# Reading a Nanobody Interface with a NIPSNAP Protein

The target is a NIPSNAP domain-containing protein from a Chloroflexota bacterium: MIWTLAAWAGWRSSQVEAAEGLNMVRHRMHVVAEMGKYREAMAWISEMNAASRKLGLPEATAWSPISGEFNYIILETEYEDLASFDASQNKFQSDPQAMAVFRRGIDWGSHSHWPKDEVLISAPTIA

The starting binder is a nanobody: QVQLVESGGGLVQAGDSLRLSCAASGRTALIYAVAWFRQAPGKEREFVAAIRWFYGIPYYADSVRGRFTISKDNAKNTVNLRMNSLKSEDTAIYYCAAMTYRNQGDPPAAGNYDYWGQGTQVTVSS

This is the structural model for those sequences.
Amino acid sequence: MIWTLAAWAGWRSSQVEAAEGLNMVRHRMHVVAEMGKYREAMAWISEMNAASRKLGLPEATAWSPISGEFNYIILETEYEDLASFDASQNKFQSDPQAMAVFRRGIDWGSHSHWPKDEVLISAPTIA
Amino acid sequence: QVQLVESGGGLVQAGDSLRLSCAASGRTALIYAVAWFRQAPGKEREFVAAIRWFYGIPYYADSVRGRFTISKDNAKNTVNLRMNSLKSEDTAIYYCAAMTYRNQGDPPAAGNYDYWGQGTQVTVSS
């Protein structure tokens, strides 16, 4: 799988400060499977979700664009707040089995192979 | 707010190895990547290596590829730079820097890094 940085996070620091500890957080990861590797990418996503489930962590929802680039998958995971997001990342990163699954998905990368991801915070509405 | 503290600098001889550490604290969930930069006297600040905070994927400057290894200790929220086969031209103050999700961008571009440590001196003698 070749990782592509497809989107730039437009998130501003003032929004982060206002939302910390009070708003839902959504982590979004962009997955670009090599041509002919879509089934393998979906299997890997299932393995990633199984790893999260074993750790008691939220599972990702996979989205496939109706238009645009072939073999493009968006993974979204929701968390109650930034603290929960941080704790979940630390728990996942500290588990050797989970990280081994994750690394299988990134071993396909080459030069600009840092996966693009974004952290979104629910915006407050005016009452 | 992220705080970064470097350690591990010192005086070594050419050919030796040295390990630098960068301890991150504060709101580390905001960290997208951590990098090492260096600056020798009278020279511009130079990118050395970066690592994606969550994924552990490294990126190296050509001048250090194959000699230096960047890694992350997830339990300690620490990024390490293992420097092997040191040369006199590696003498510099080494700075740890953090890029947040807000400023995601090219790893060598120092302007993308919002938080910086105070630096640690590495001196390589002949």

The site combines a helical face of the target, including F85, D86, Q89 and F102, with a loop and strand running from W114 to V119. Several nanobody side chains surround target W114, while binder R52 and R27 form salt bridges with target D117 and E20, respectively. Numbering is sequential along each chain and follows no antibody scheme.

Every structure and binding effect here is computed, and none is measured. Each mutant is built on and compared with the incumbent, the best design so far.

## 1. Position 101

Q: What does Y to W at position 101, in CDR3, do?

A: It is predicted to strengthen binding, and this mutant becomes the incumbent. The tyrosine hydrogen-bonds to target D117 and lies against D117 and V119. Tryptophan gives up the bond but extends the packing to target F85 and E118, so its broader ring probably more than repays the loss.

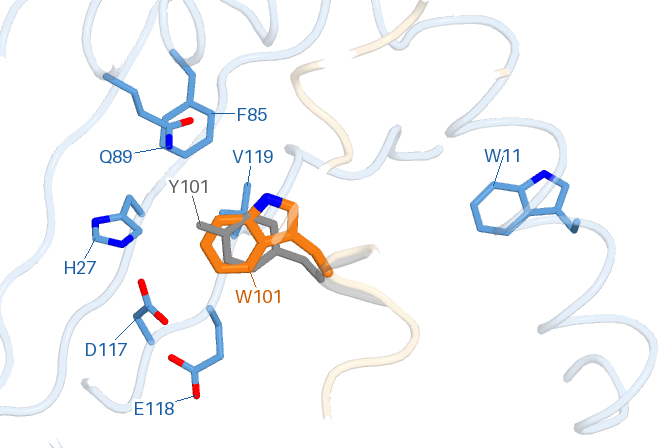
Y to W at position 101, with the old side chain gray, the new one orange, and target residues including F85, D117, E118 and V119 blue. In every panel, a dashed line is a polar contact in that particular model; the text counts only contacts that most of the models share.

## 2. Position 55

Q: How does Y to R at position 55, in CDR2, fare?

A: It scores far below the incumbent. Binder Y55 hydrogen-bonds to target H27 and D117 and nestles against M29, F102 and P115. The mutant cannot be placed reliably, so the arginine's contacts are unknown.

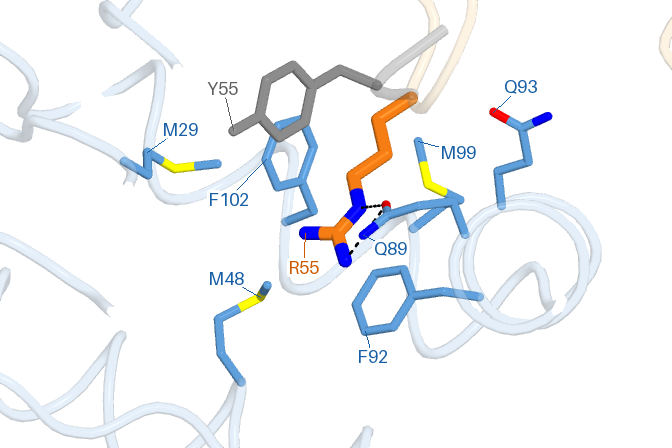
Y to R at position 55, with target Q89, F92, M99 and F102.

## 3. Positions 27 and 52

Q: What about R to N at position 27, in CDR1, with R to H at position 52, in CDR2?

A: The calculation strongly disfavors the pair. It removes the arginines that pair with target E20 and D117, and no dependable binding arrangement emerges. This mutant cannot tell us which replacement matters more.

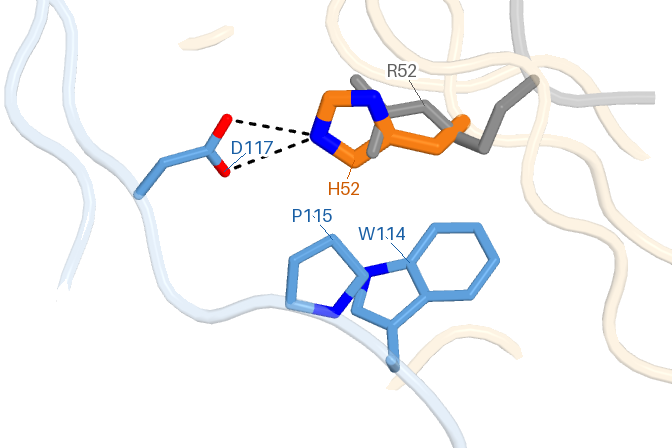
R to H at position 52, with target W114, P115 and D117.

## 4. Position 27

Q: And R to H at position 27 alone?

A: It is predicted to be tolerated, scoring about level with the incumbent, which stays. The salt bridge to target E20 gives way to glancing contact with V16 and A19, while binder N74 gains a hydrogen bond to target Q93. That bridge appears dispensable.

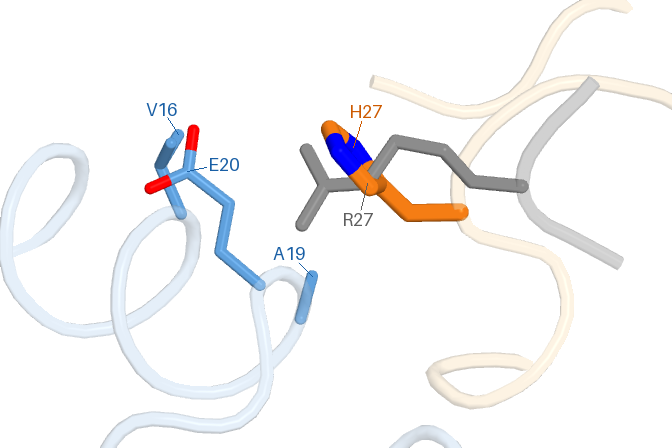
R to H at position 27, with target V16, A19 and E20.

## 5. Position 54

Q: What follows from F to Y at position 54, in CDR2?

A: Predicted affinity is much higher, and Y54 joins W101 in the incumbent. Phenylalanine rests against target H27 and Q89, its backbone bonded to Q93. Tyrosine lies along target F85, D86 and Q89 and hydrogen-bonds to D86.

The added hydroxyl suits a carboxylate while the ring still packs, which plausibly explains the gain. It comes despite binder T28, I57 and K72 losing contacts with target D86, W108 and Q93, respectively.

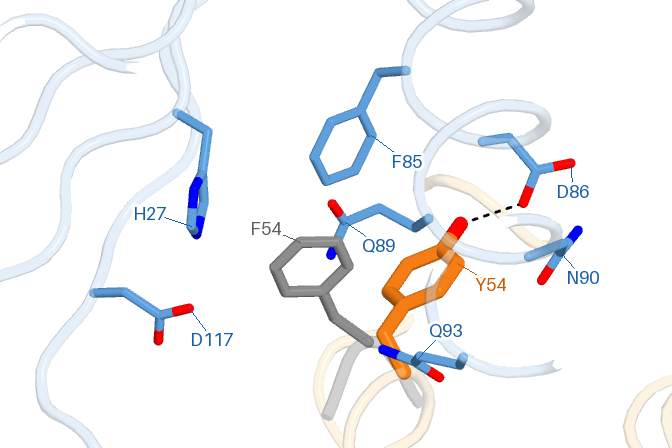
F to Y at position 54, with target F85, D86 and Q89.

## 6. Position 58

Q: What is the effect of P to T at position 58, in CDR2?

A: It is predicted to weaken binding. Either residue only grazes target W114, but binder I57 loses its backbone hydrogen bond to W114, and binder Y55 leaves target P115. Proline's rigidity may hold its neighbors in place.

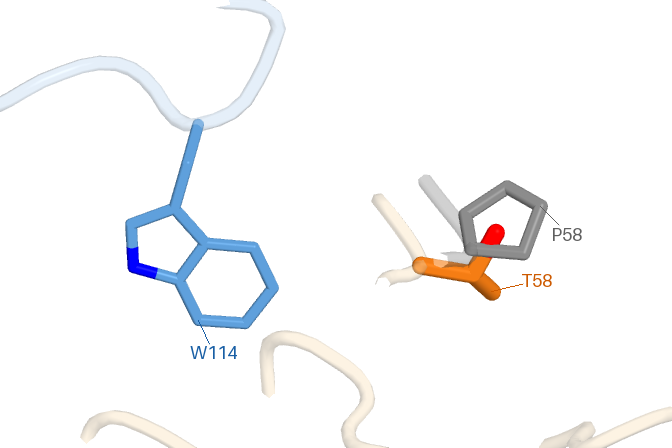
P to T at position 58, with target W114.

## 7. Position 29

Q: How does A to P at position 29, in CDR1, compare?

A: Predicted affinity is much lower. Alanine fits against target L82 and D86, whereas proline keeps only L82. Binder Y55 also trades target H27 and P115 for Q89, F92 and M99, suggesting that a constrained backbone here changes how the nanobody sits.

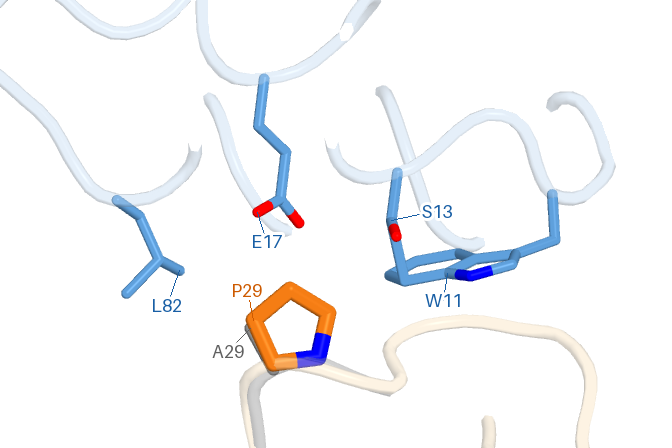
A to P at position 29, with the old binder laid onto the new pose beside target W11, S13, E17 and L82.

## 8. Position 32

Q: What happens with Y to W at position 32, in CDR1?

A: The mutant scores below the incumbent. Both rings press against target W114, and tryptophan adds a hydrogen bond to D117. Other contacts form too, but binder R102 comes near target R12. Repulsion between those positive charges may contribute, though the contacts do not clearly explain the result.

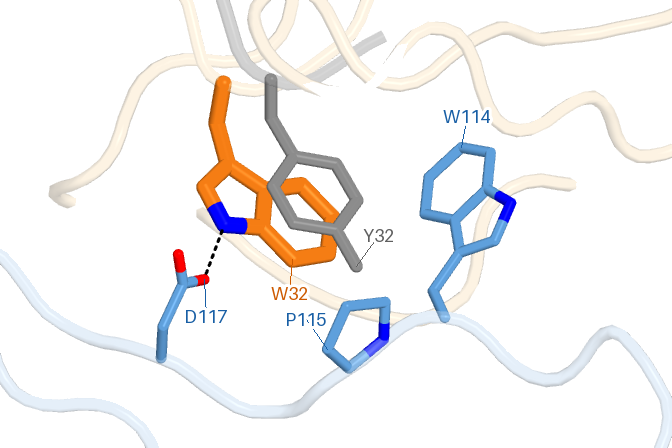
Y to W at position 32, with target W114, P115 and D117.

## 9. Positions 55 and 58

Q: What if Y to R at position 55 accompanies P to T at position 58?

A: Together they are predicted to be very damaging. Of the tyrosine's target partners, R55 keeps only F102, and T58 has no lasting contact. Binder A50 loses its packing against target W114, and binder I57 its backbone bond there. Little seems to offset these losses.

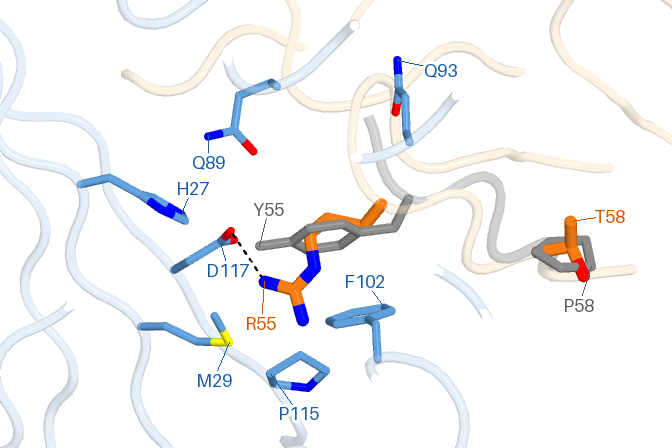
Y to R at position 55 and P to T at position 58, with target H27, F102, P115 and D117.

## 10. Positions 32 and 55

Q: What if Y to K at position 32 accompanies Y to R at position 55?

A: The calculation favors the pair, and both enter the incumbent. Position 32 exchanges packing against target W114 for a hydrogen bond to the D117 backbone. R55 leaves the tyrosine's bonds to target H27 and D117, stretches along F92, M99 and F102, and hydrogen-bonds to Q89 and, through its own backbone, Q93.

Binder R52 also gains contact with target P115, while binder I57 lets go of target W114 and binder Q104 of target D117. Arginine's long stem and polar tip can suit such a mixed surface. Since both earlier R55 mutants score poorly, the fit probably depends on its surroundings, perhaps K32, which is not tested alone.

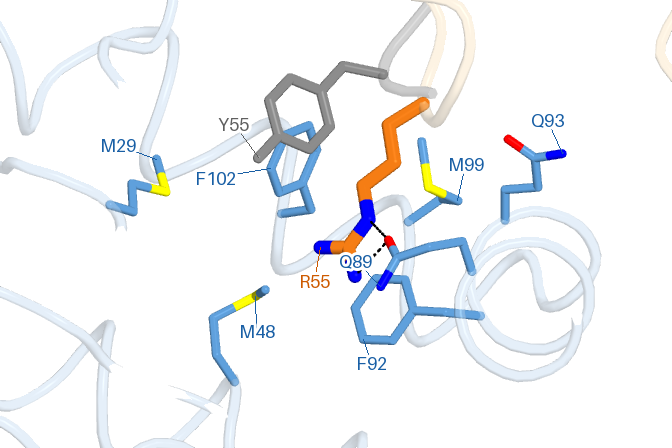
Y to R at position 55, with target Q89, F92, Q93, M99 and F102.

## 11. Positions 32 and 104

Q: How do K to N at position 32 and Q to V at position 104, in CDR3, fare together?

A: Predicted affinity is lower. N32 loses the bond to the target D117 backbone, while position 104 goes from brushing target E118 to leaning on K116. Asparagine may be too short to reach, but the two effects cannot be separated.

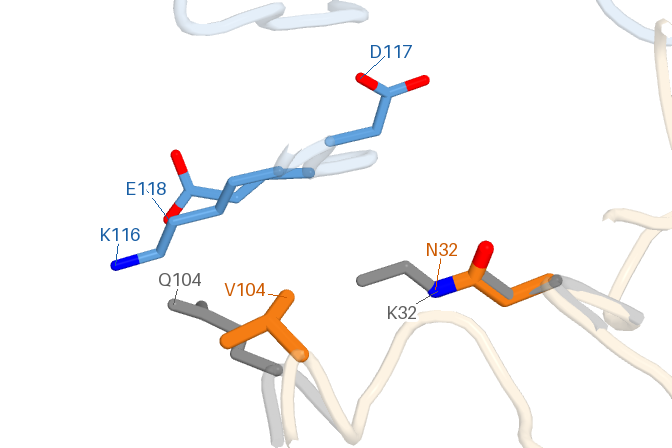
K to N at position 32 and Q to V at position 104, with target K116, D117 and E118.

## 12. Positions 55 and 101

Q: What comes of R to Y at position 55 with W to Y at position 101?

A: The calculation disfavors this mutant. Y55 regains its bonds to target H27 and D117 but leaves Q89, F92 and M99. Y101 keeps only target V119 from the tryptophan's broad footprint, and binder K32 loses its bond to target D117. Any of these losses could contribute.

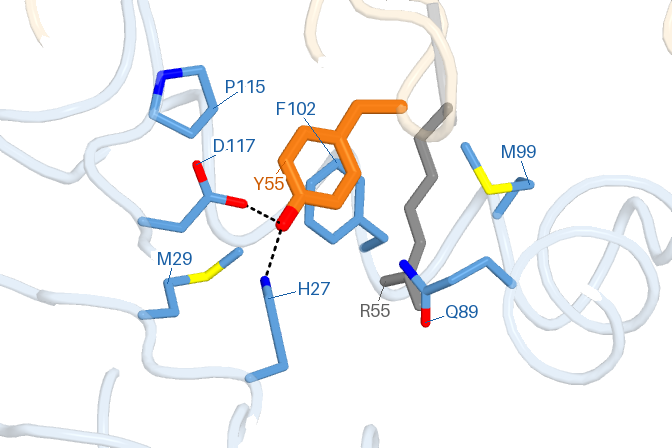
R to Y at position 55, with target H27, Q89, F102 and D117.

## 13. Position 30

Q: What does L to V at position 30, in CDR1, do?

A: Predicted affinity is essentially unchanged, and the incumbent stays. Both side chains merely skim target L82, so little seems to be at stake.

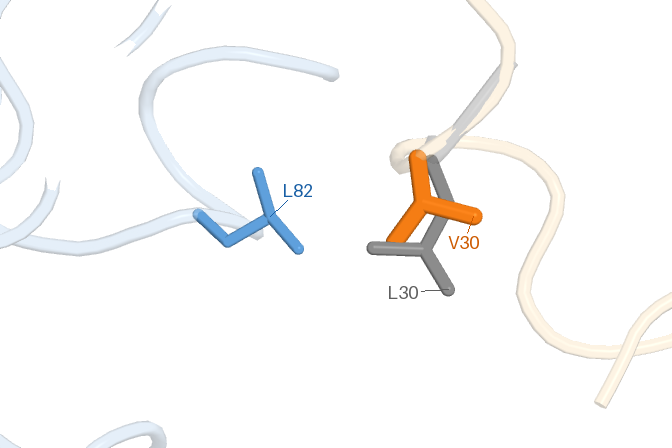
L to V at position 30, with target L82.

## 14. Position 52

Q: How about R to V at position 52?

A: It is predicted to weaken binding greatly. Binder R52 lies against target W114 and P115, hydrogen-bonds to the P115 backbone and forms a salt bridge with D117. The mutant has no reliable placement, probably because valine lacks both the reach and the charge.

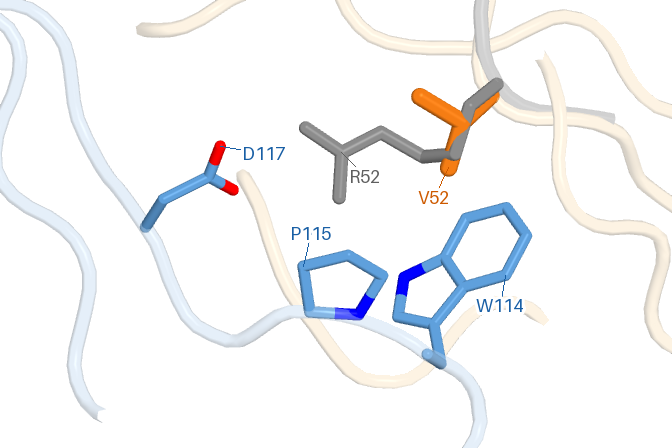
R to V at position 52, with the mutant laid onto the earlier design's pose beside target W114, P115 and D117.

## 15. Position 107

Q: What follows from P to I at position 107, in CDR3?

A: The mutant scores below the incumbent. Both residues sit against target W114, so the contacts leave this unexplained. Proline may help shape the loop.

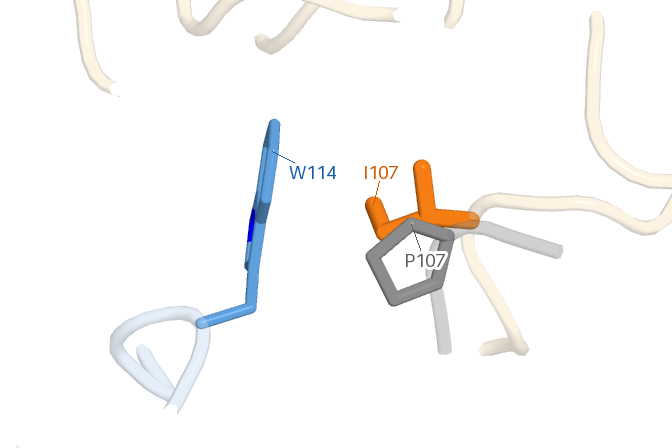
P to I at position 107, with target W114.

## What this target wants

The best design is mutant 10: QVQLVESGGGLVQAGDSLRLSCAASGRTALIKAVAWFRQAPGKEREFVAAIRWYRGIPYYADSVRGRFTISKDNAKNTVNLRMNSLKSEDTAIYYCAAMTWRNQGDPPAAGNYDYWGQGTQVTVSS

It scores far above the start and carries Y to K at position 32, F to Y at position 54, Y to R at position 55 and Y to W at position 101.

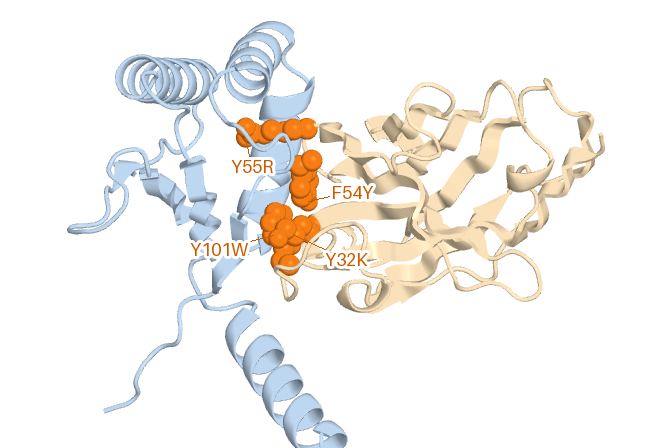
The final complex, with the target pale blue, the binder pale orange, and side chains that differ from the start as orange spheres.

The predictions favor a broad aromatic at binder position 101, spanning target F85 and the D117 to V119 strand, and a tyrosine at 54 that both packs and bonds to target D86. Near target D117 they favor long, positive side chains, namely binder R52 and K32. Arginine at 55, against target F92, M99 and F102, is favored only alongside K32; otherwise tyrosine is preferred.

Binder A33, A50, Y59 and P107 surround target W114. The predictions favor keeping the prolines at 58 and 107 and the small alanine at 29, while tolerating histidine at 27 and valine at 30. They argue against shortening R52, putting proline at 29 or enlarging position 32 to tryptophan.